# Supplementary note: substitutions in a minibinder against a putative pterin-4-alpha-carbinolamine dehydratase

The target is a putative pterin-4-alpha-carbinolamine dehydratase from Maribacter.

Target sequence: MEKFTDKQIYDYLGQLDGWEYVDGAIETTFEFKDFKEAFSVMTRIAFECEAQGHHPDWSNVYKTVNIRLSTHEANGVTEKDFVLARSIEDIIESD

Starting minibinder: GLKFSDMSPAQRQVALMLIQNILNASFEVLEERREDLEELIEEAEEDEEEEKYSPEIAAFFKAMYAMLDAYLKNGGDEAVFLYFPNN

Computed backbone of the complex, before any changes:
């Protein structure tokens, strides 16, 4: 899988809401209303990651989750990262 | 029930994030978390068309509830997360 150029990444980021390109990855931060919402959404995201065979780097503090996506075998950002980012947004919007 | 050793990588990742949050909270807060998980289980059971929650997600919620419940019943023994009981 071949990594995207910086120009491609910025173009595709324009189709997402709240994602940034930082240090070779795309990333976003979500703040959930409470634990119940956070746990529900994180669970749905995790099962989607398993279905796609592609996993983010996660960090979590209370109701805040930082999600960082890159494709390690490509040493950069690929289509897999944007497909998963779109799925994550869809899950969050449907909650 | 679902044992931690039987979880997929994605399930383990969420379980570990839950465990980490649990280790940073008081028992009073954890009783609230147990109630939150109960509500998720009820929502998944009421989601007859599986619009939001697949059967696999519902089963996962039940497993996480069982782990937290065992943790609380055993006075916060962390061994229940790694060598946890089945319901």
């Amino acid at each position: 899988m071949e990594k995207f150029t910086d120009k491609q990444i910025y173009d595709y980021l324009g189709q997402l809401d709240g994602w940034e390109y930082v240090d070779g990855a795309i990333e976003t931060t979500f703040e959930f209303k409470d634990f119940k919402e956070a746990f529900s959404v994180m669970t749905r995201i995790a099962f989607e990651c398993e279905a796609q065979g592609h996993h983010p780097d996660w960090s979590n503090v209370y109701k805040t989750v930082n999600i960082r996506l890159s494709t390690h075998e490509a040493n950069g950002v690929t289509e897999k990262d944007f497909v998963l980012a779109r799925s994550i947004e869809d899950i969050i919007e449907s909650d | 029930g679902l044992k931690f050793s039987d979880m997929s990588p994605a399930q383990r990742q969420v379980a570990l994030m839950l465990i980490q949050n649990i280790l940073n909270a008081s028992f009073e807060v954890l009783e609230e978390r147990r109630e939150d998980l109960e509500e998720l289980i009820e929502e998944a059971e009421e989601d007859e068309e599986e619009e939001k929650y697949s059967p696999e997600i519902a089963a996962f919620f039940k497993a996480m509830y069982a782990m937290l419940d065992a943790y609380l019943k055993n006075g916060g023994d962390e061994a229940v997360f790694l060598y946890f009981p089945n319901n």

All structures and outcomes here are computed, not measured: each effect on binding is inferred from how a structure prediction model rates the interface.

## The fourth helix and the Trp58 contact

The first step makes the substitution Ala79Glu in the binder's helix 4. Ala79 has no steady contact with the target. The variant is predicted to bind much more weakly, and the starting design remains the current lead. The model settles on no reliable placement for the variant, and the contacts do not explain why a residue away from the interface matters so much.

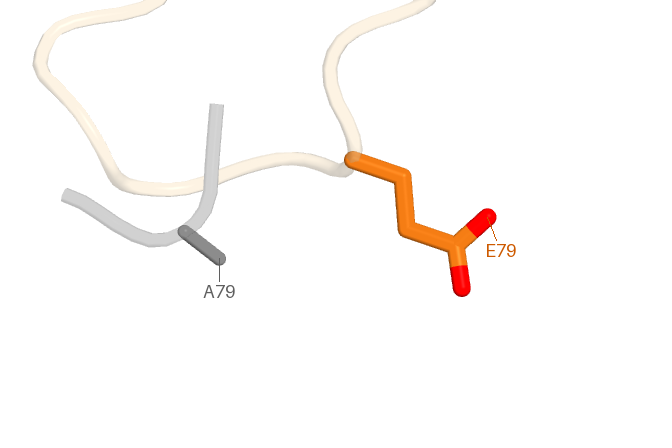
Ala79Glu, with the old side chain in gray and the new one in orange; no target residue is close enough to be drawn in blue. Here and below, any dashes link polar atoms that lie close in one sampled model; the description keeps to bonds found in a majority of the models.

Next comes Gln13Glu in helix 1. In the lead, Gln13 lies against the target's Trp58. The calculation strongly disfavors the substitution, and the lead stays as it was. The variant has no dependable pose from which to read new contacts. The likely problem is the added negative charge, which suits the aromatic surface of Trp58 less well than a neutral amide.

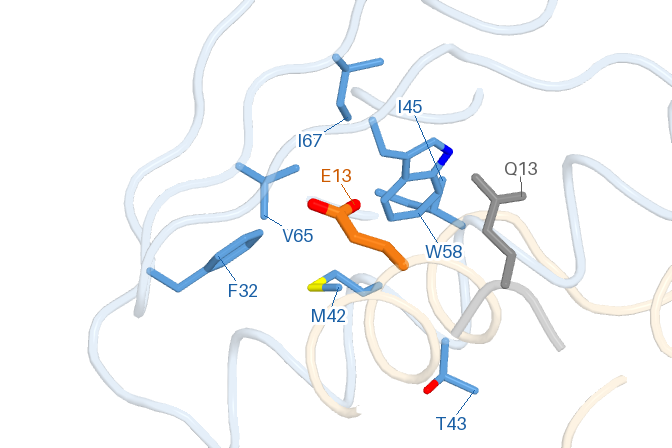
Gln13Glu, laid onto the earlier design's pose, with target residues including Trp58, Met42 and Thr43.

## The loop facing Arg44 and Asp95

Lys52Ile changes a binder loop residue with several roles: its backbone hydrogen-bonds to the target's Arg44, its side chain touches Arg44 and Asp95, and its charge pairs with Asp95. This variant is predicted to bind much more weakly and is not carried forward. Ile52 makes no steady contact, and the binder shifts. Elsewhere, Met17 loses Trp58, Asp36 loses Phe35 and Glu39 no longer rests against Lys36. A plausible reason is that isoleucine cannot replace the charge pair with Asp95.

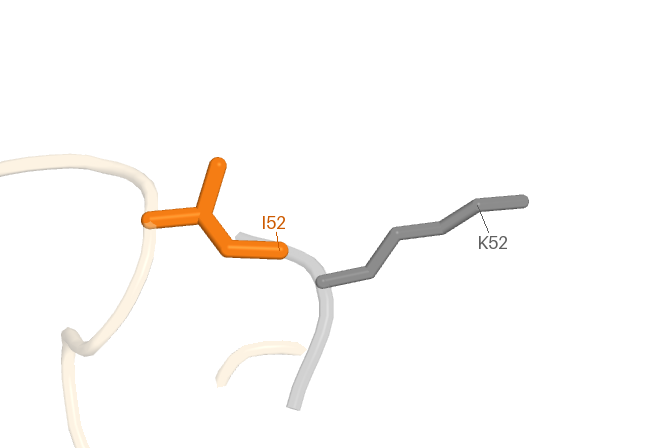
Lys52Ile, with the old binder laid onto the new pose; no target residue is close enough to be drawn.

## Along the first helix

The next step combines Pro9Lys/Leu23Lys/Glu31Lys. Pro9, in helix 1, only grazes the target's Glu50, while Leu23 in helix 1 and Glu31 in helix 2 have no steady target contact. Together they are strongly disfavored by the calculation, so the lead is unchanged. No trustworthy pose emerges, and the contacts neither explain the result nor show which lysine is responsible.

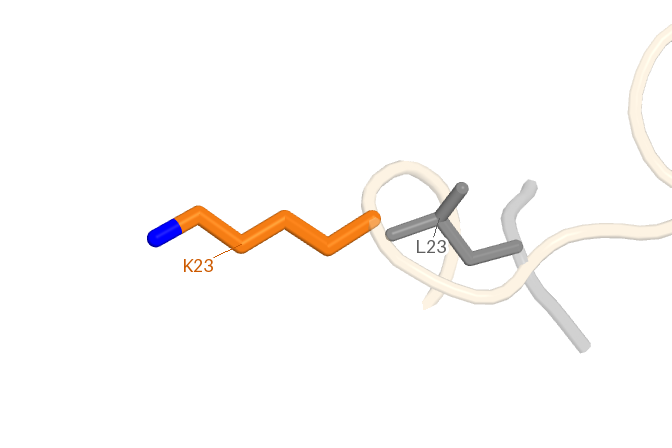
Leu23Lys, laid onto the earlier design's pose; no target residue is close enough to be drawn.

Asp6Glu/Ala10Gly/Ser26Asp touches two loop positions and one in helix 1. Only Ala10 has steady target contacts, with Ala46 and Glu50. The triple variant is predicted to bind much more weakly, and the lead is kept. Its placement is again unresolved, so the cause stays open and none of the three can be singled out.

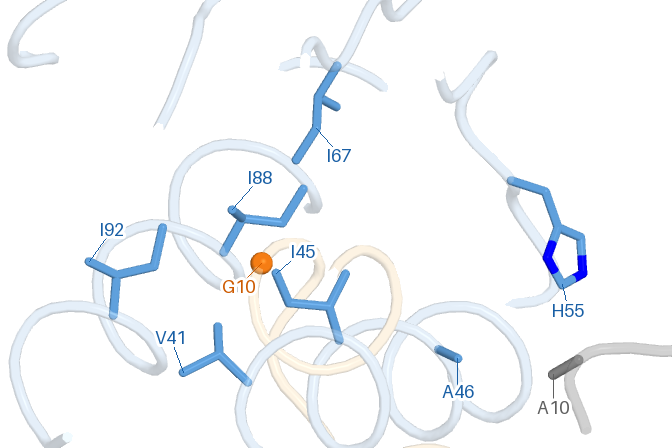
Ala10Gly, laid onto the earlier design's pose, with target residues including Ala46 and His55.

Val14Ile/Asn21Gln/Glu39Asp follows. In the lead, Val14 sits against the target's Phe39, Asn21 hydrogen-bonds to Asn60, and Glu39 in helix 2 contacts Lys36 and pairs with its charge. The calculation sees essentially no difference, and the lead is retained. Ile14 now reaches Phe39, Met42, Ala46 and Trp58, Gln21 keeps the hydrogen bond to Asn60, and the backbone of Ala10 gains one to Glu50. Asp39, however, only grazes Lys36. The added greasy contact may offset the lost charge pair.

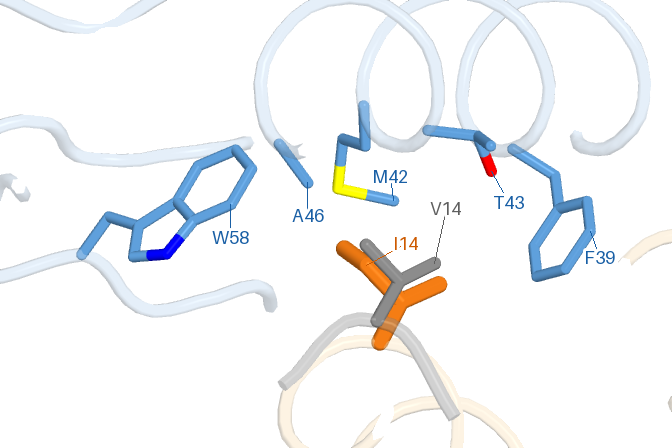
Val14Ile, with target residues Phe39, Met42, Thr43, Ala46 and Trp58.

## Around Phe35, Phe39 and Met42

Leu18Asn/Asp36Glu/Lys52Phe spans three parts of the binder. Leu18, in helix 1, lightly touches the target's Phe35 and Phe39; Asp36, in helix 2, lies against Phe35 and Lys36; Lys52 has the Arg44 and Asp95 contacts described above. The combination is strongly disfavored by the calculation and goes no further. There is no settled pose to compare. Phenylalanine, like isoleucine, removes the charge that Lys52 offers Asp95, which may contribute, but the step does not isolate it.

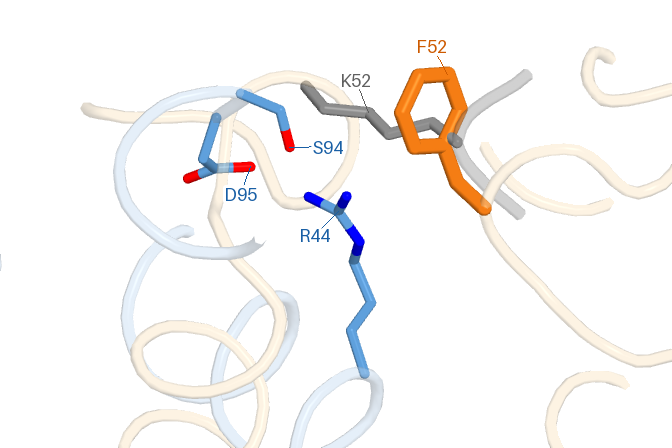
Lys52Phe, laid onto the earlier design's pose, with target residues Arg44, Ser94 and Asp95.

Met17Thr changes a helix 1 residue that rests against the target's Met42 and Trp58. It is predicted to bind much more weakly, leaving the lead in place. The variant's pose is uncertain. Threonine is shorter and more polar, so it probably fills less of the greasy space beside those two residues.

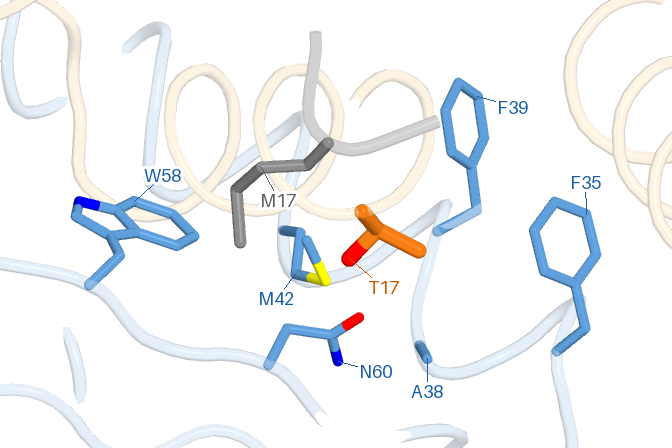
Met17Thr, laid onto the earlier design's pose, with target residues including Phe39, Met42 and Trp58.

Another step joins Gln11Met/Leu18Glu/Met64Ile. Gln11, in helix 1, lies on the target's Phe47; Leu18 grazes Phe35 and Phe39; Met64, in helix 3, sits against Phe39. Predicted binding is about level with the lead, which is not replaced. Met11 still covers Phe47, Glu18 touches Phe35 and Ile64 stays on Phe39. Phe60 exchanges Phe47 for Phe39, Phe61 gains Ser40, and Tyr53 loses its hydrogen bond to Ser40. The main contacts survive, which fits the flat result.

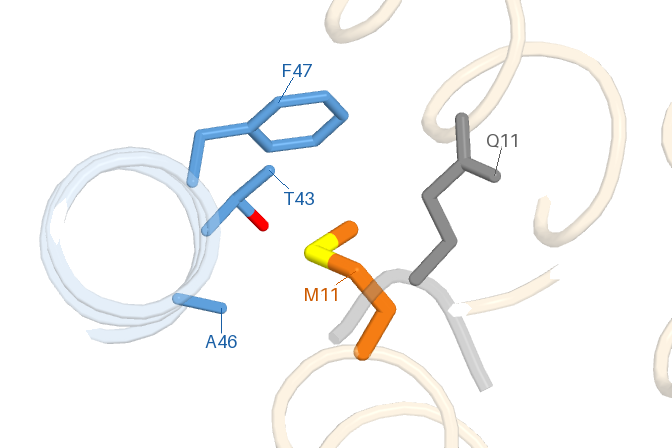
Gln11Met, with target residues Thr43, Ala46 and Phe47.

## The Glu50 edge and the outer helix faces

Ala10Gly/Arg33Ile/Leu68Val again involves position 10. Ala10 touches the target's Ala46 and Glu50, Arg33 in helix 2 lies along Phe35, and Leu68 in helix 3 has no steady target contact. The trio is predicted to bind more tightly, and all three substitutions are carried into a new current lead. Gly10 makes a backbone hydrogen bond to Glu50, Ile33 remains on Phe35, and Val68 still touches nothing. Pro9 now contacts Glu50, and the Gln13 side chain hydrogen-bonds to the backbone of Pro56. Leu40 trades Ser40 for Phe39, while Lys52 loses its backbone hydrogen bond to Arg44. Greasy Ile33 may suit Phe35 better than a charged arginine, but the gain belongs to the set.

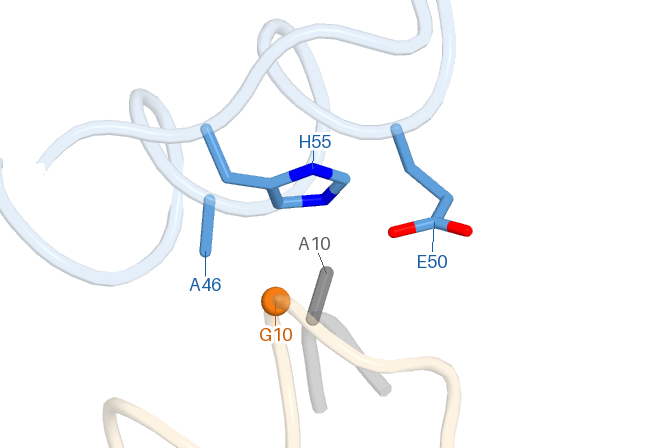
Ala10Gly, with target residues Ala46, Glu50 and His55.

Leu23Lys now appears alone, at a helix 1 position without steady target contact. The calculation neither favors nor disfavors it, and the lead is kept. Lys23 also stays clear of the target; nearby, Val14 gains Met42 and Pro9 loses Glu50. A side chain outside the interface may simply have little to change here.

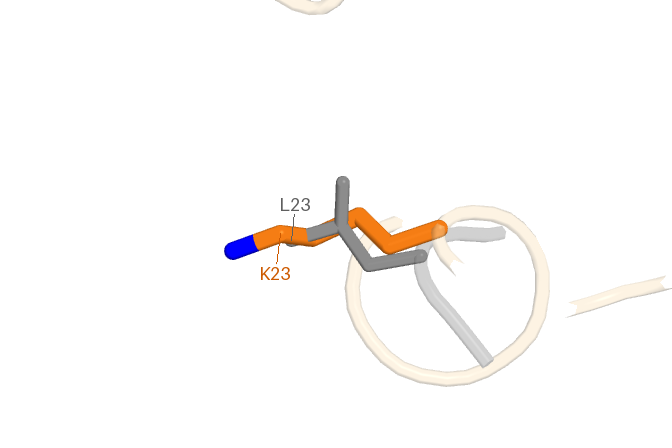
Leu23Lys; no target residue is close enough to be drawn.

## From Phe39 to His55

In Gln11Met/Val14Ala/Glu32Met, Gln11 starts on the target's Phe47, Val14 on Phe39 and Trp58, and Glu32, in helix 2, just brushes Tyr62. The variant is predicted to bind much more weakly and is set aside. Met11 keeps Phe47 and Met32 still brushes Tyr62, but Ala14 only skims Phe39 and Ala46. Hydrogen bonds from the Gly10 backbone to Glu50 and from the Gln13 side chain to the Pro56 backbone vanish, as does the contact of Leu40 with Phe39. The small alanine may leave the greasy surface underfilled, though three changes arrive together.

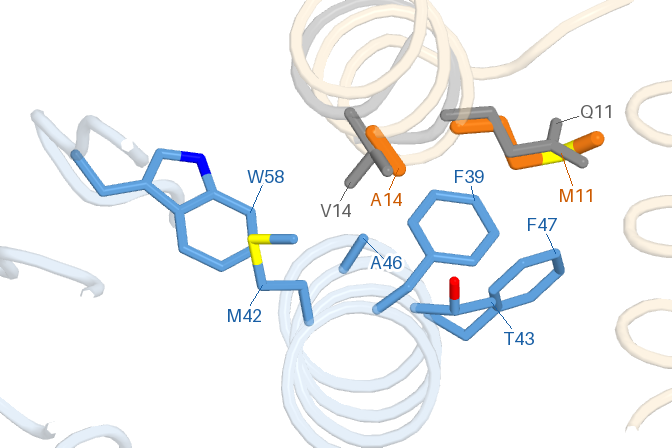
Val14Ala and Gln11Met, with target residues including Phe39, Phe47 and Trp58.

Pro9Lys is next as a single substitution. In the current lead, Pro9 lies against the target's Glu50. The calculation favors the variant, and Lys9 joins the current lead. Lys9 touches His55 rather than Glu50, Val14 gains Met42, and the Gly10 backbone loses its hydrogen bond to Glu50. The longer side chain probably helps reach His55, although these contacts do not fully account for the gain.

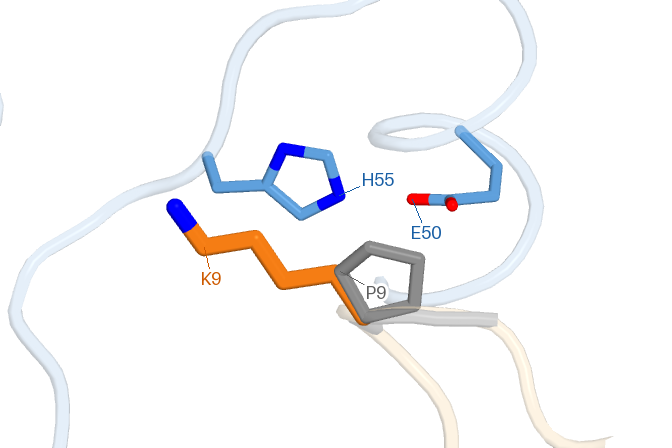
Pro9Lys, with target residues Glu50 and His55.

Gln11Glu replaces the neutral side chain resting on the target's Phe47. It is strongly disfavored by the calculation, and the lead holds. The model offers no firm placement for Glu11. A negative charge is likely a poor neighbor for the aromatic ring of Phe47.

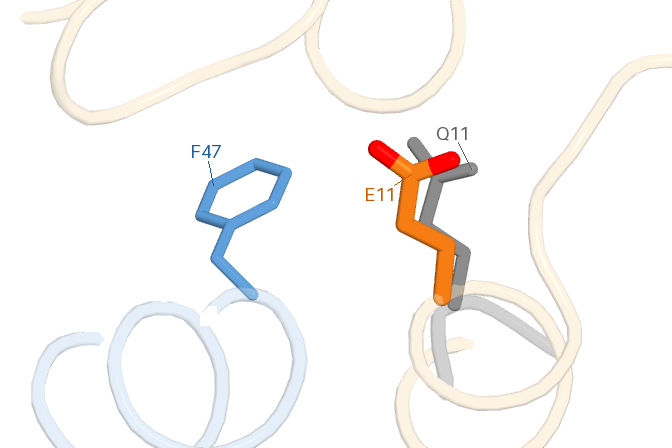
Gln11Glu, with target residue Phe47.

## Helix 4 and the start of helix 1

Glu78Tyr alters a helix 4 residue with no steady target contact. Predicted binding does not change appreciably, and Glu78 stays in the lead. Tyr78 makes no steady contact either, consistent with the flat outcome.

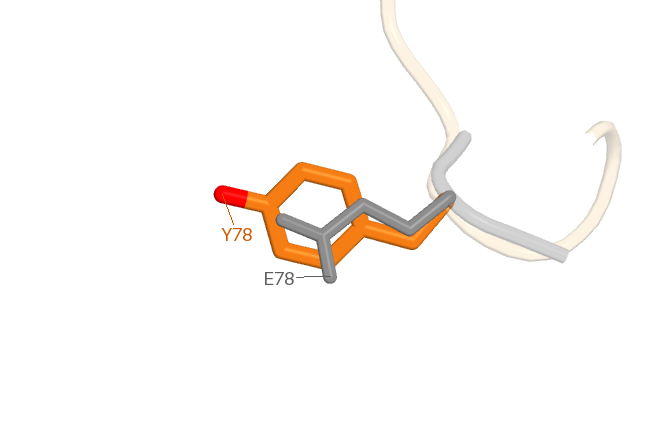
Glu78Tyr; no target residue is close enough to be drawn.

Lys9Phe revisits the residue that touches the target's His55. The variant comes out even with the lead, which keeps Lys9. Phe9 also touches His55, Ile57 gains Arg44, and Val14 gives up Met42. Either large side chain can apparently cover His55, so the positive charge may not be essential.

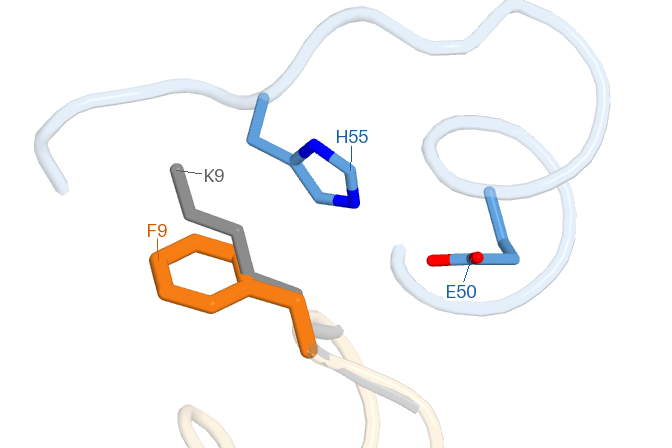
Lys9Phe, with target residues Glu50 and His55.

## Phe47 and the third helix

Gln11Glu/Ile57Met/Phe61Tyr pairs a helix 1 change with two in helix 3. Gln11 lies on the target's Phe47, Ile57 on Thr43 and Phe47, and Phe61 on Phe39 and Thr43. The set is predicted to bind much more weakly and is dropped. Its pose is unreliable. The charge at position 11 offers a sufficient explanation, since Gln11Glu alone fares equally badly; the helix 3 changes remain unjudged.

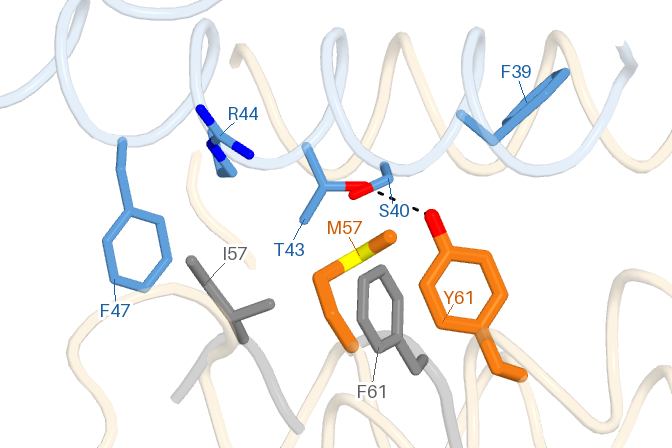
Phe61Tyr and Ile57Met, with target residues including Phe39, Thr43 and Phe47.

Gln11Pro/Glu32Thr/Leu37Asn alters three contacts: Gln11 with the target's Phe47, a hydrogen bond from Glu32 to Tyr62, and Leu37, in helix 2, with Phe39. The calculation strongly disfavors the combination, and the lead remains. No convincing pose is found. Polar Asn37 may be a poor substitute for leucine beside Phe39, but the three effects cannot be separated.

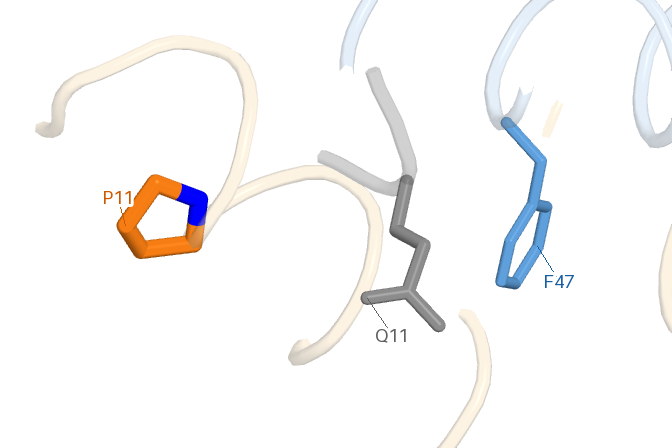
Gln11Pro, laid onto the earlier design's pose, with target residue Phe47.

Ser8Thr/Gln11Glu/Phe61Tyr starts from Ser8, a loop residue touching the target's Glu50, with Gln11 on Phe47 and Phe61 on Phe39 and Thr43. The variant is predicted to bind much more weakly and is not adopted. All three new side chains keep their partners, but Val29 loses Tyr62, Asp36 loses Phe35 and Leu40 loses Phe39. Glu11 touches Phe47 and still does not help, in keeping with a charge mismatch there; the other two changes are not isolated.

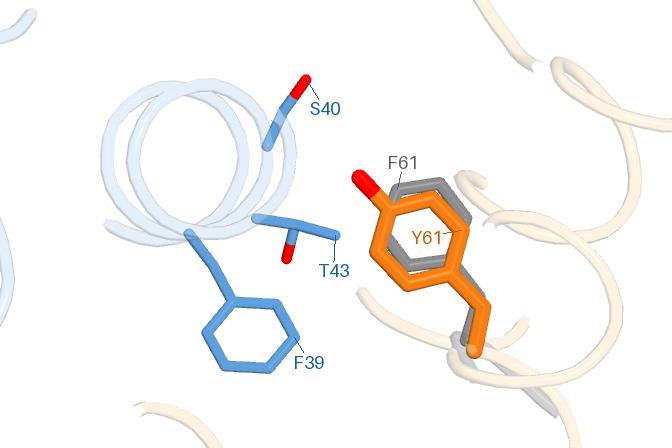
Phe61Tyr, with target residues Phe39, Ser40 and Thr43.

## The overall best design

The best design is the starting minibinder with Pro9Lys/Ala10Gly/Arg33Ile/Leu68Val. It is predicted to bind much more tightly than the start.

Final minibinder: GLKFSDMSKGQRQVALMLIQNILNASFEVLEEIREDLEELIEEAEEDEEEEKYSPEIAAFFKAMYAMVDAYLKNGGDEAVFLYFPNN

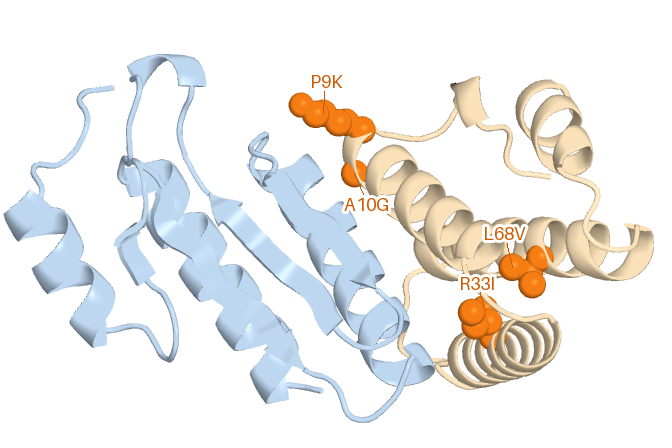
The whole final complex, with the target in pale blue, the binder in pale orange and the side chains that differ from the start as orange spheres.

## What this target wants from a binder

The predictions favor a broad greasy surface against the target's Phe35, Phe39, Met42, Thr43, Phe47 and Trp58. In the final design, Val14, Met17, Ile33, Leu37, Leu40, Ile57, Phe60, Phe61 and Met64 supply much of it. Met17 should stay large and nonpolar, since threonine alone is strongly disfavored. Position 14 accepts isoleucine in a neutral combination, while alanine appears only in a poor one. Isoleucine at position 33 looks promising, but it was tested only alongside two other changes.

Next to Phe47 and Trp58, positions 11 and 13 call for uncharged side chains. Glutamate is strongly disfavored at each when tested alone. Gln13 can also hydrogen-bond to Trp58 and the Pro56 backbone. Methionine at position 11 is tolerated in one combination, but another containing it fails.

Charge is useful where it has a partner. Lys52 pairs with the target's Asp95 despite sitting near the like-charged Arg44, and losing it to isoleucine is costly. Glu39 and Glu43 pair with Lys36, though shortening Glu39 to aspartate is neutral in company. Polar contacts from Asn21 to Asn60, Glu32 to Tyr62 and Tyr53 to Ser40 complete the pattern.

At the Glu50 and His55 edge, position 9 favors a long or large side chain: lysine improves on proline, and phenylalanine matches lysine. Away from the interface, positions 23 and 78 tolerate single changes, but Ala79Glu is strongly disfavored without a visible cause. Lack of contact is therefore no guarantee that a position is free to change.